A valine on one of the target's strands sat in the middle of this site, between a hydrophobic helix face and a rim of charged side chains. The target was a DUF559 domain-containing protein from Sphingomonadales, and the binder was a 94-residue helical miniprotein.

Target sequence: MSLPEVRLWRELRGSDLRFRRQHPAGPFVLDFYCPAAKLAIEVDGIAHDMGARSLRDEERSAFLKRRGIEMVRIAAGDVLKAPATVAEAIVAVCCERYG

Starting binder: QNKNNLSPATRMKIIIILQQIYYRLKNGKSSEEDKKIVQRLIKEVEKIKGISKEFEKEFKKFKKQFKKYQKSGGSEKDAKKLKKIIKKLIKLLQ

Folding the sequences together gives this model.
Amino acid sequence: MSLPEVRLWRELRGSDLRFRRQHPAGPFVLDFYCPAAKLAIEVDGIAHDMGARSLRDEERSAFLKRRGIEMVRIAAGDVLKAPATVAEAIVAVCCERYG
Amino acid sequence: QNKNNLSPATRMKIIIILQQIYYRLKNGKSSEEDKKIVQRLIKEVEKIKGISKEFEKEFKKFKKQFKKYQKSGGSEKDAKKLKKIIKKLIKLLQ
Repeated sequence: MSLPEVRLWRELRGSDLRFRRQHPAGPFVLDFYCPAAKLAIEVDGIAHDMGARSLRDEERSAFLKRRGIEMVRIAAGDVLKAPATVAEAIVAVCCERYG
Repeated sequence: QNKNNLSPATRMKIIIILQQIYYRLKNGKSSEEDKKIVQRLIKEVEKIKGISKEFEKEFKKFKKQFKKYQKSGGSEKDAKKLKKIIKKLIKLLQ
């Protein structure tokens, strides 16, 4: 796992929600996944916002959609700057989706 | 122009909720769950003290366009307009 992923994992593992890291989803691997909320979390590098629309992105979205899994992308810079803040926001969204 | 007087936690939560809505629009169905998610977004935006004029204007556009999207049963045309507004809202928060 990359440094942003390591820091985010340390915060997520301490929550009441179960998160999985490096979660296999068919031919894809999700950085983090919350089964209770069916929410995938991807930590993206800065360059991904410019040209990340590939055929593989469309295939991943379709695969996750068929399984009721939603995905959010979080900038690696945001995680490095304030990993606890990012984790808190993720947990809040998961709780709203689950409950 | 990051003039919003916004705590980092609220900023991050708003960005994540906007991305959640964007993902749902790409997958095409208007639902009652969309309403609940948008209501949560509105509550978070209401926490902003000293919201920028530019963000406030764009967020009003978002609310109006979401109502149109719902009335059309989730038309692709209205979804495209919402996606553009969401991208701008996220950019204004960066």

All structures and binding outcomes here were predicted by computer, and none came from an assay.

That valine was Val72. The binder's first helix lay across it, reaching from the target's Asp78 to Lys65, while its second helix touched the target's Glu96.

## Design 1: M12I and R40K

Note that M12I with R40K was expected to weaken the complex, so the starting design stayed. Binder Met12 had packed against target Asp78, Val86 and Ala89, and binder Arg40 had hydrogen-bonded to the backbone of Glu96. The variant had no reliable placement. Both replacements had less reach, and either could have been responsible.

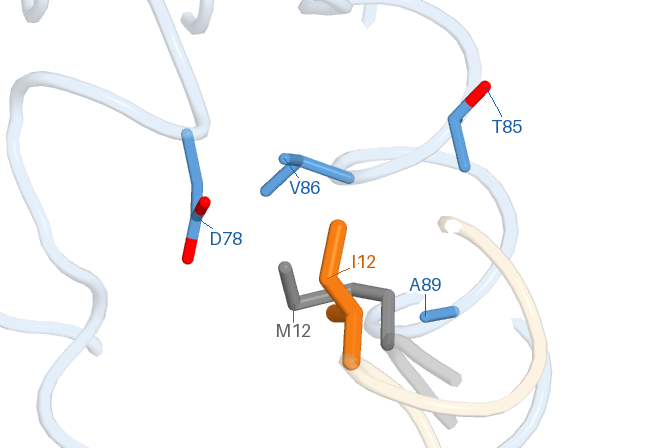
M12I near Asp78, Thr85, Val86 and Ala89, with the old side chain gray, the new one orange and target residues blue. The close-ups each come from a single predicted structure, whose polar contacts are dashed; the text goes by what most predictions agree on, which may be fewer bonds.

## Design 2: Q19E and K26R

With Q19E and K26R, predicted affinity stayed about where it was, and neither change was kept. Binder Glu19 still touched target Val72 but lost the glutamine's hydrogen bond to the Arg73 backbone. Binder position 26 merely traded one like-charged target neighbor, Arg53, for another, Arg73.

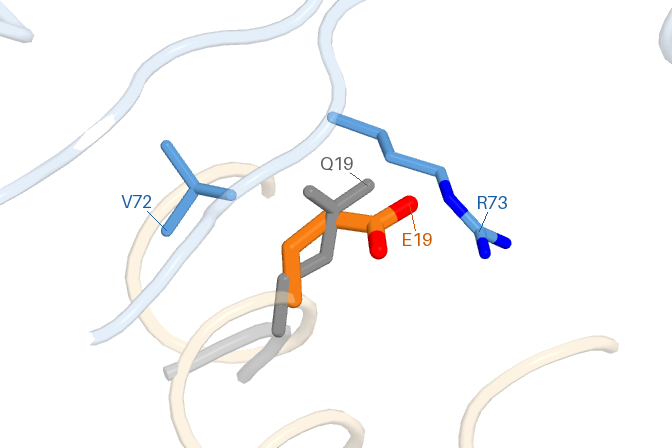
Q19E beside the target's Val72 and Arg73.

## Design 3: I16L and Y23F

As far as predicted binding went, I16L with Y23F was beneficial, giving a new best design so far. Binder Leu16 covered the same hydrophobic patch as isoleucine: target Val72, Ile74, Ala89, Ile90 and Val93. Binder Phe23 gave up the tyrosine's hydrogen bonds to the Ser61 and Ile69 backbones, but packed against those residues and Lys65 as well as Glu70 and Met71. Losing the hydroxyl may have let the ring settle better, though neither change was tested alone.

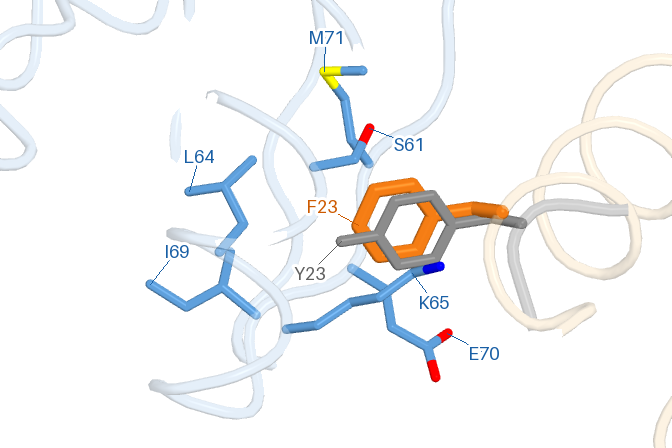
Y23F among the target's Ser61, Leu64, Lys65, Ile69, Glu70 and Met71.

## Design 4: Q19M and R24L

Q19M with R24L was expected to weaken the complex greatly, and both were dropped. No dependable pose emerged. Binder Gln19 had hydrogen-bonded to the target's Arg73 backbone, and binder Arg24 had formed a salt bridge with Glu70. Hydrophobic side chains could supply neither interaction.

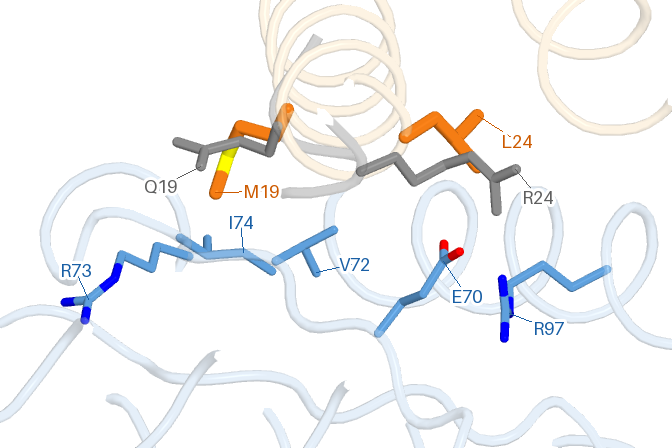
Q19M and R24L laid onto the earlier pose, near the target's Glu70, Val72, Arg73 and Arg97.

## Design 5: Q19L and K87Y

With Q19L and K87Y, predicted affinity fell sharply, and the variant, which could not be placed reliably, was discarded. Binder Lys87 had made no steady target contact, so I would suspect the loss of a polar group beside target Arg73, although an indirect effect of the tyrosine remained possible.

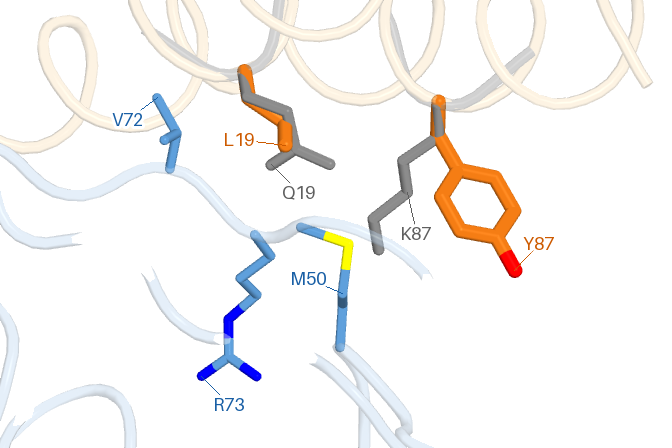
Q19L and K87Y laid onto the earlier pose, with the target's Met50, Val72 and Arg73.

## Design 6: K13I and L16F

For modelled binding, K13I with L16F was strongly detrimental and was not kept. Binder Lys13 had only grazed target Ala89 and Ala92, whereas Leu16 had sat in the middle of the hydrophobic patch. The pose became uncertain, perhaps because a rigid ring was too bulky there.

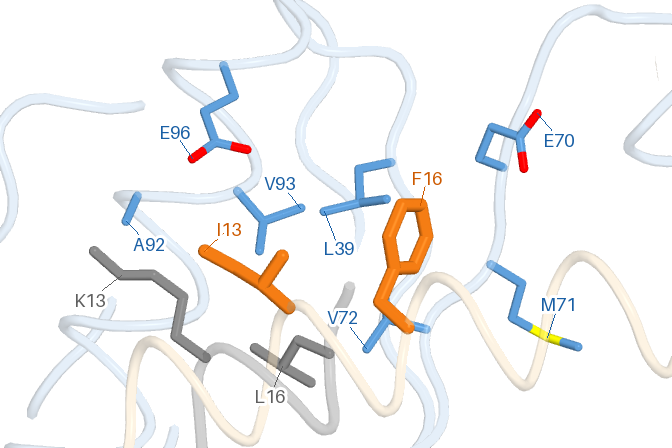
L16F and K13I near the target's Leu39, Val72, Ala92, Val93 and Glu96.

## Design 7: Q19I and Q20K

Q19I with Q20K was expected to leave a much weaker complex, so it was set aside. No convincing pose remained. Binder position 19 again lost its polar group beside target Arg73. Binder Gln20 had brushed Glu70, Val72, Val93 and Arg97, a partly hydrophobic spot that may have suited a positive charge poorly.

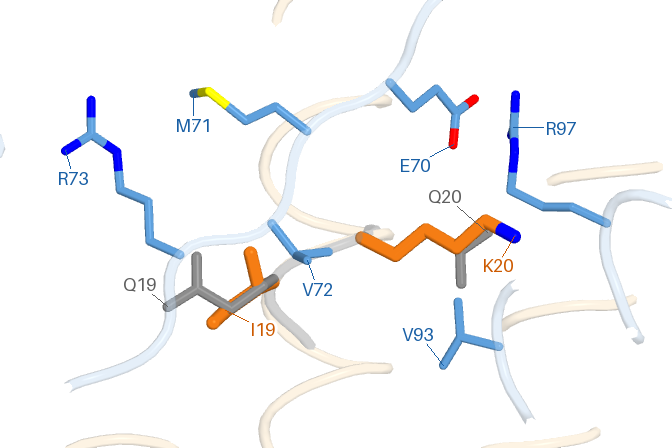
Q19I and Q20K laid onto the earlier pose, near the target's Glu70, Val72, Arg73, Val93 and Arg97.

## Design 8: A9K and K26R

With A9K and K26R, predicted affinity rose, and both were carried forward. Binder Ala9 had hardly reached target Thr85, but the longer lysine formed a salt bridge with Glu88. Binder Arg26 packed against Ser61, where lysine had held no steady contact. Either new contact could have helped.

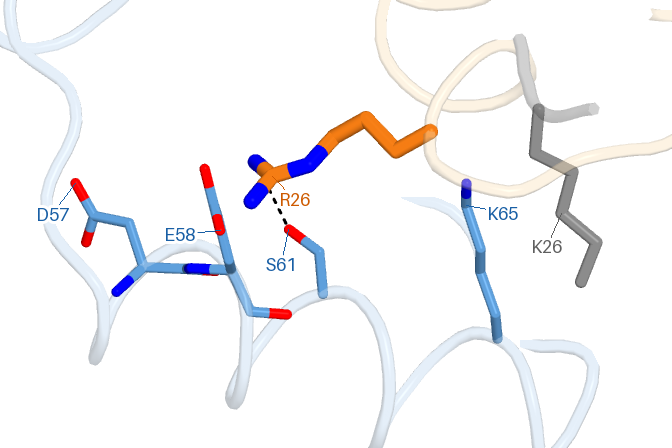
K26R near the target's Asp57, Glu58, Ser61 and Lys65.

## Design 9: R24E and R26F

In terms of predicted binding, R24E with R26F was very harmful, and both were rejected. The variant found no trustworthy pose. At binder position 24, a salt bridge partner for target Glu70 became a like charge, a plausible cause. Phe26 also put a hydrophobic ring where arginine had met the polar Ser61.

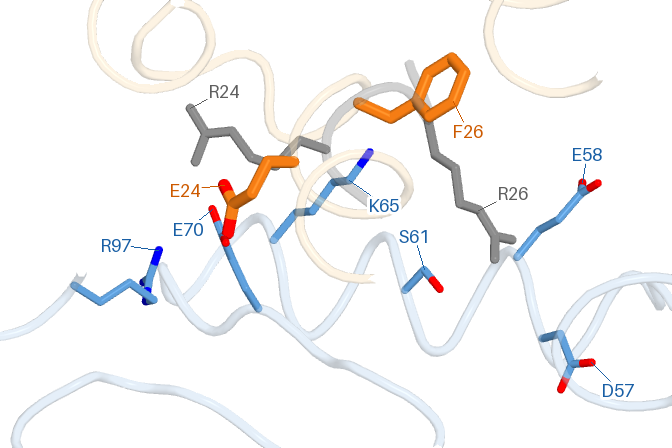
R24E and R26F laid onto the earlier pose, near the target's Asp57, Ser61, Lys65, Glu70 and Arg97.

## Design 10: L25M and R40G

L25M with R40G was expected to weaken the complex substantially and went no further. Binder Leu25 had only skimmed target Lys65, and methionine made no lasting contact. Gly40 lost the arginine's packing and salt bridge with target Glu96. That looked like the greater loss, and glycine could also have loosened the binder's second helix.

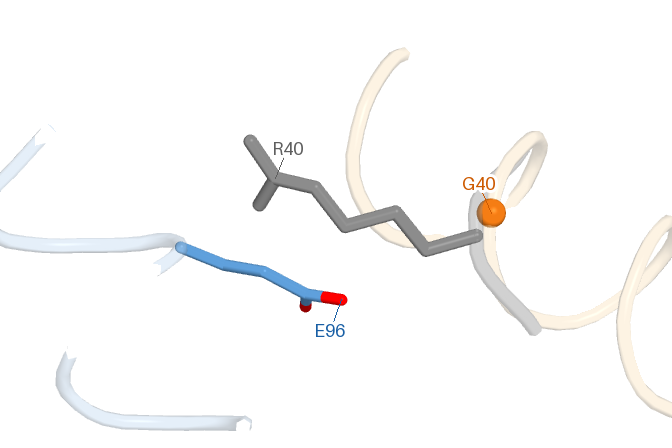
R40G opposite the target's Glu96.

## Design 11: Q19E and Q20L

With Q19E and Q20L, modelled affinity rose, making this the best design so far. Binder Leu20 exchanged a hydrogen bond to target Glu70 for packing against Glu70 and Val72. Binder Glu19 lost its Met50 contact and the backbone hydrogen bond but still lay against Val72 and Arg73. Since Q19E had been part of a neutral pair earlier, better hydrophobic cover from Leu20 was the likelier explanation, though unproven.

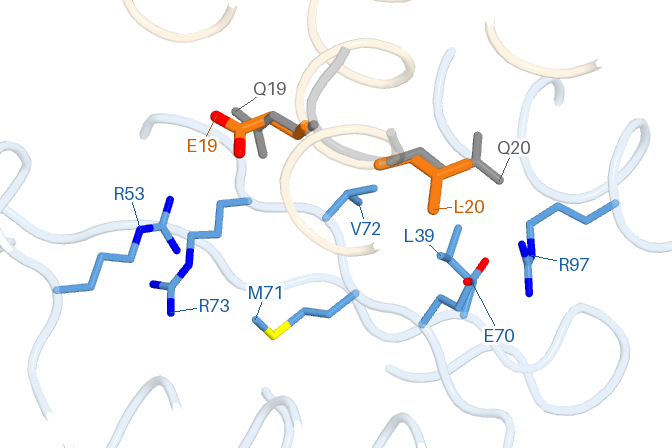
Q19E and Q20L near the target's Glu70, Met71, Val72 and Arg73.

## Design 12: L20Y and F23N

As for predicted binding, L20Y with F23N was severely detrimental, so neither stayed. The binder could no longer be placed with confidence. Its Tyr20 may have crowded target Glu70 and Val72, while the small, polar Asn23 probably could not replace a ring that had stretched from Ser61 and Lys65 to Met71.

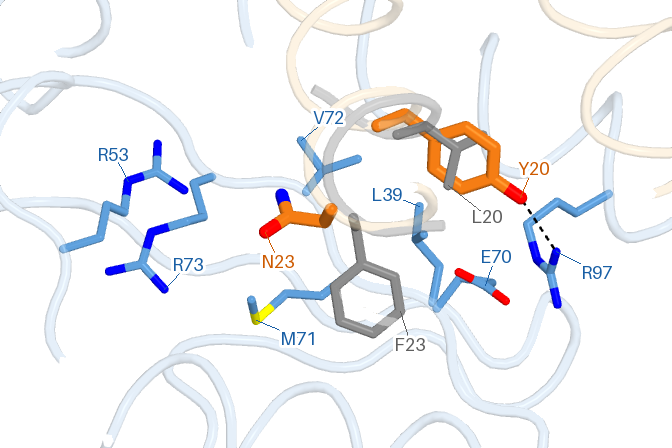
L20Y and F23N near the target's Glu70, Met71, Val72 and Arg73.

## Design 13: L16T and R26K

Note that L16T with R26K was expected to leave the complex about unchanged, and the best design so far stood. Binder Thr16 kept target Val72 and Val93 but lost Ile74, Ala89 and Ile90. Binder Lys26 lost the hydrogen bond that arginine had by then formed with Ser61. Contacts gained by binder Lys9 with Glu88 and Met12 with Thr85 may have compensated.

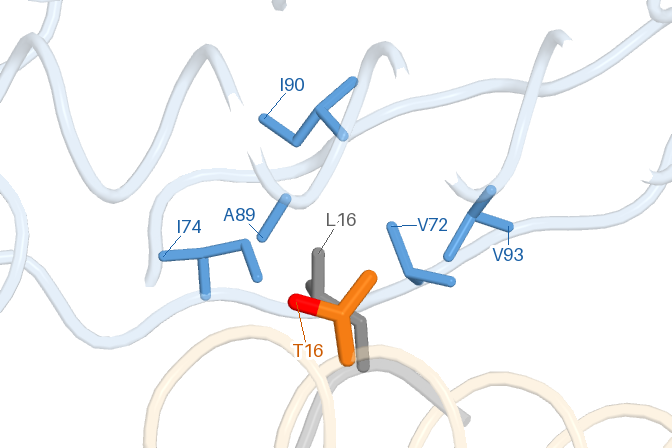
L16T facing the target's Val72, Ile74, Ala89, Ile90 and Val93.

## Design 14: F23Q and E33Y

With F23Q and E33Y, predicted affinity dropped steeply, and the pair was discarded. Binder Gln23 kept only target Met71 from the ring's former neighbors, and binder Leu16 and Glu19 lost contact with Val93 and Arg73, respectively. Binder Tyr33 packed against Glu96 and Arg97 and hydrogen-bonded to the Arg97 backbone, which glutamate had hardly approached. Those peripheral gains apparently could not make up for the ring.

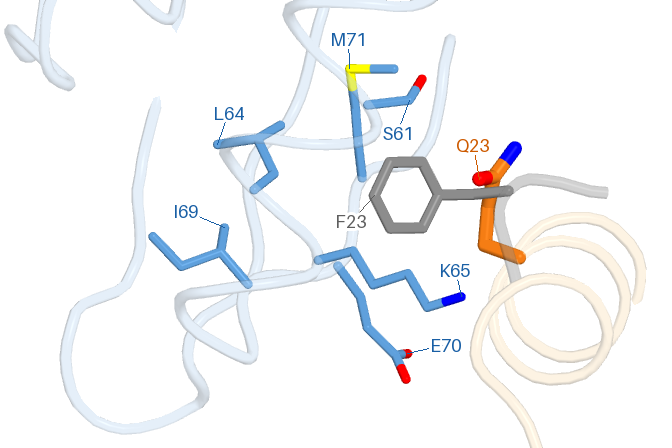
F23Q among the target's Ser61, Lys65, Ile69, Glu70 and Met71.

## Design 15: K13E and R24K

For predicted binding, K13E with R24K was strongly detrimental and was not adopted. Binder Lys24 preserved the arginine's contacts, including the salt bridge to target Glu70, although binder Phe23 lost Lys65 and gained Leu64. Binder Glu13 touched Ala89 instead of pairing with Glu96. Design 3 had improved despite losing that same bridge, so the added negative charge or the altered Phe23 packing seemed likelier causes.

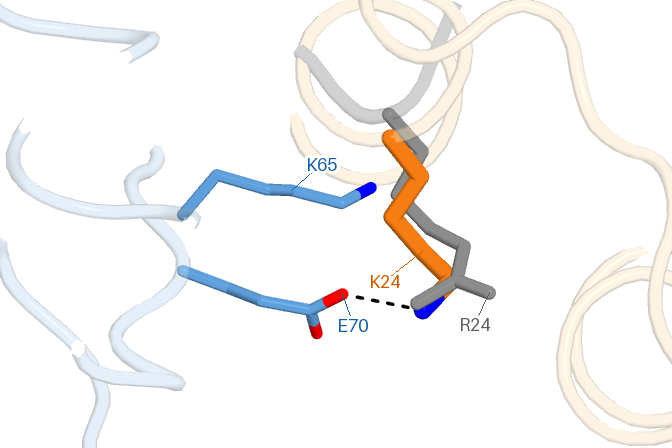
R24K near the target's Lys65 and Glu70.

## Design 16: L16G and L20Q

L16G with L20Q was expected to weaken the complex greatly, and it was rejected with no reliable pose. Both binder leucines had covered target Val72. Glutamine had been workable at position 20 before, so suspicion fell mainly on Gly16, which left no side chain for the hydrophobic patch and tends to destabilize helices.

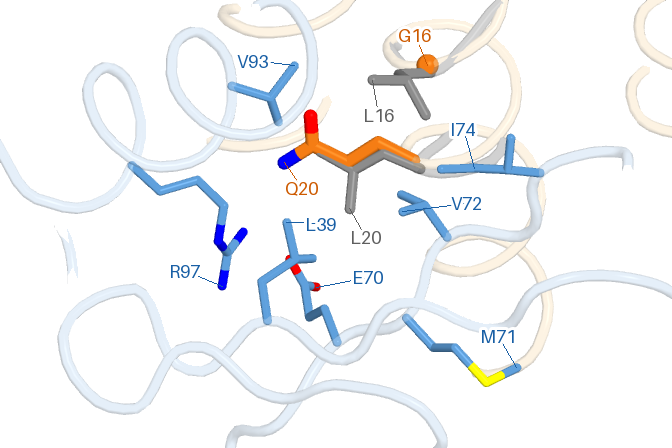
L16G and L20Q laid onto the earlier pose, near the target's Glu70, Val72, Ile74 and Val93.

## What the predictions favored

Design 11 was the best overall, carrying A9K, I16L, Q19E, Q20L, Y23F and K26R. Its interface was modelled with confidence, and its predicted binding was far better than the starting design's.

Final binder: QNKNNLSPKTRMKIILILELIYFRLRNGKSSEEDKKIVQRLIKEVEKIKGISKEFEKEFKKFKKQFKKYQKSGGSEKDAKKLKKIIKKLIKLLQ

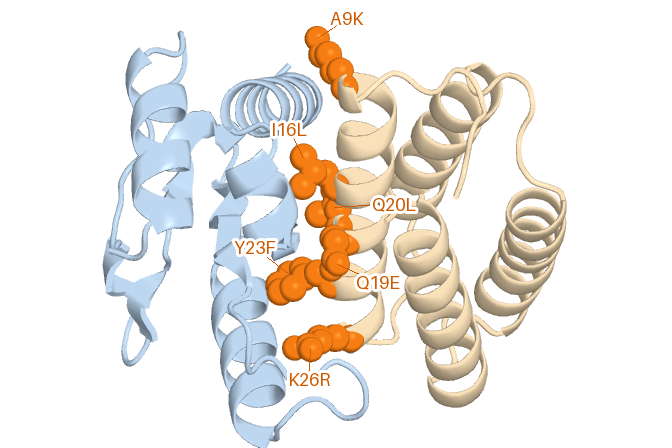
The final complex, with the target pale blue, the binder pale orange and side chains that differ from the start as orange spheres.

Because changes came in pairs, the preferences at single positions were inferences. The predictions favored a hydrophobic stripe on the binder's first helix: Met12 against target Val86 and Ala89, medium aliphatic side chains at 16 and 20 over Val72, and phenylalanine at 23 between Ser61, Lys65 and Met71. Threonine was tolerated at 16.

Around that stripe, they favored glutamine or glutamate at binder position 19 beside target Arg73, and positive side chains at 11 for Asp78, at 24 for Glu70, and at 13 and 40 near Glu96. Position 26 accepted lysine or arginine, and the Lys9 salt bridge was not consistently present.

The changes to avoid, judging by the pairs that fared poorly, were aromatic rings at 16 or 20, glycine at 16 or 40, hydrophobic residues at 19, amides in place of the ring at 23, and acids at 13 or 24 facing the target's glutamates.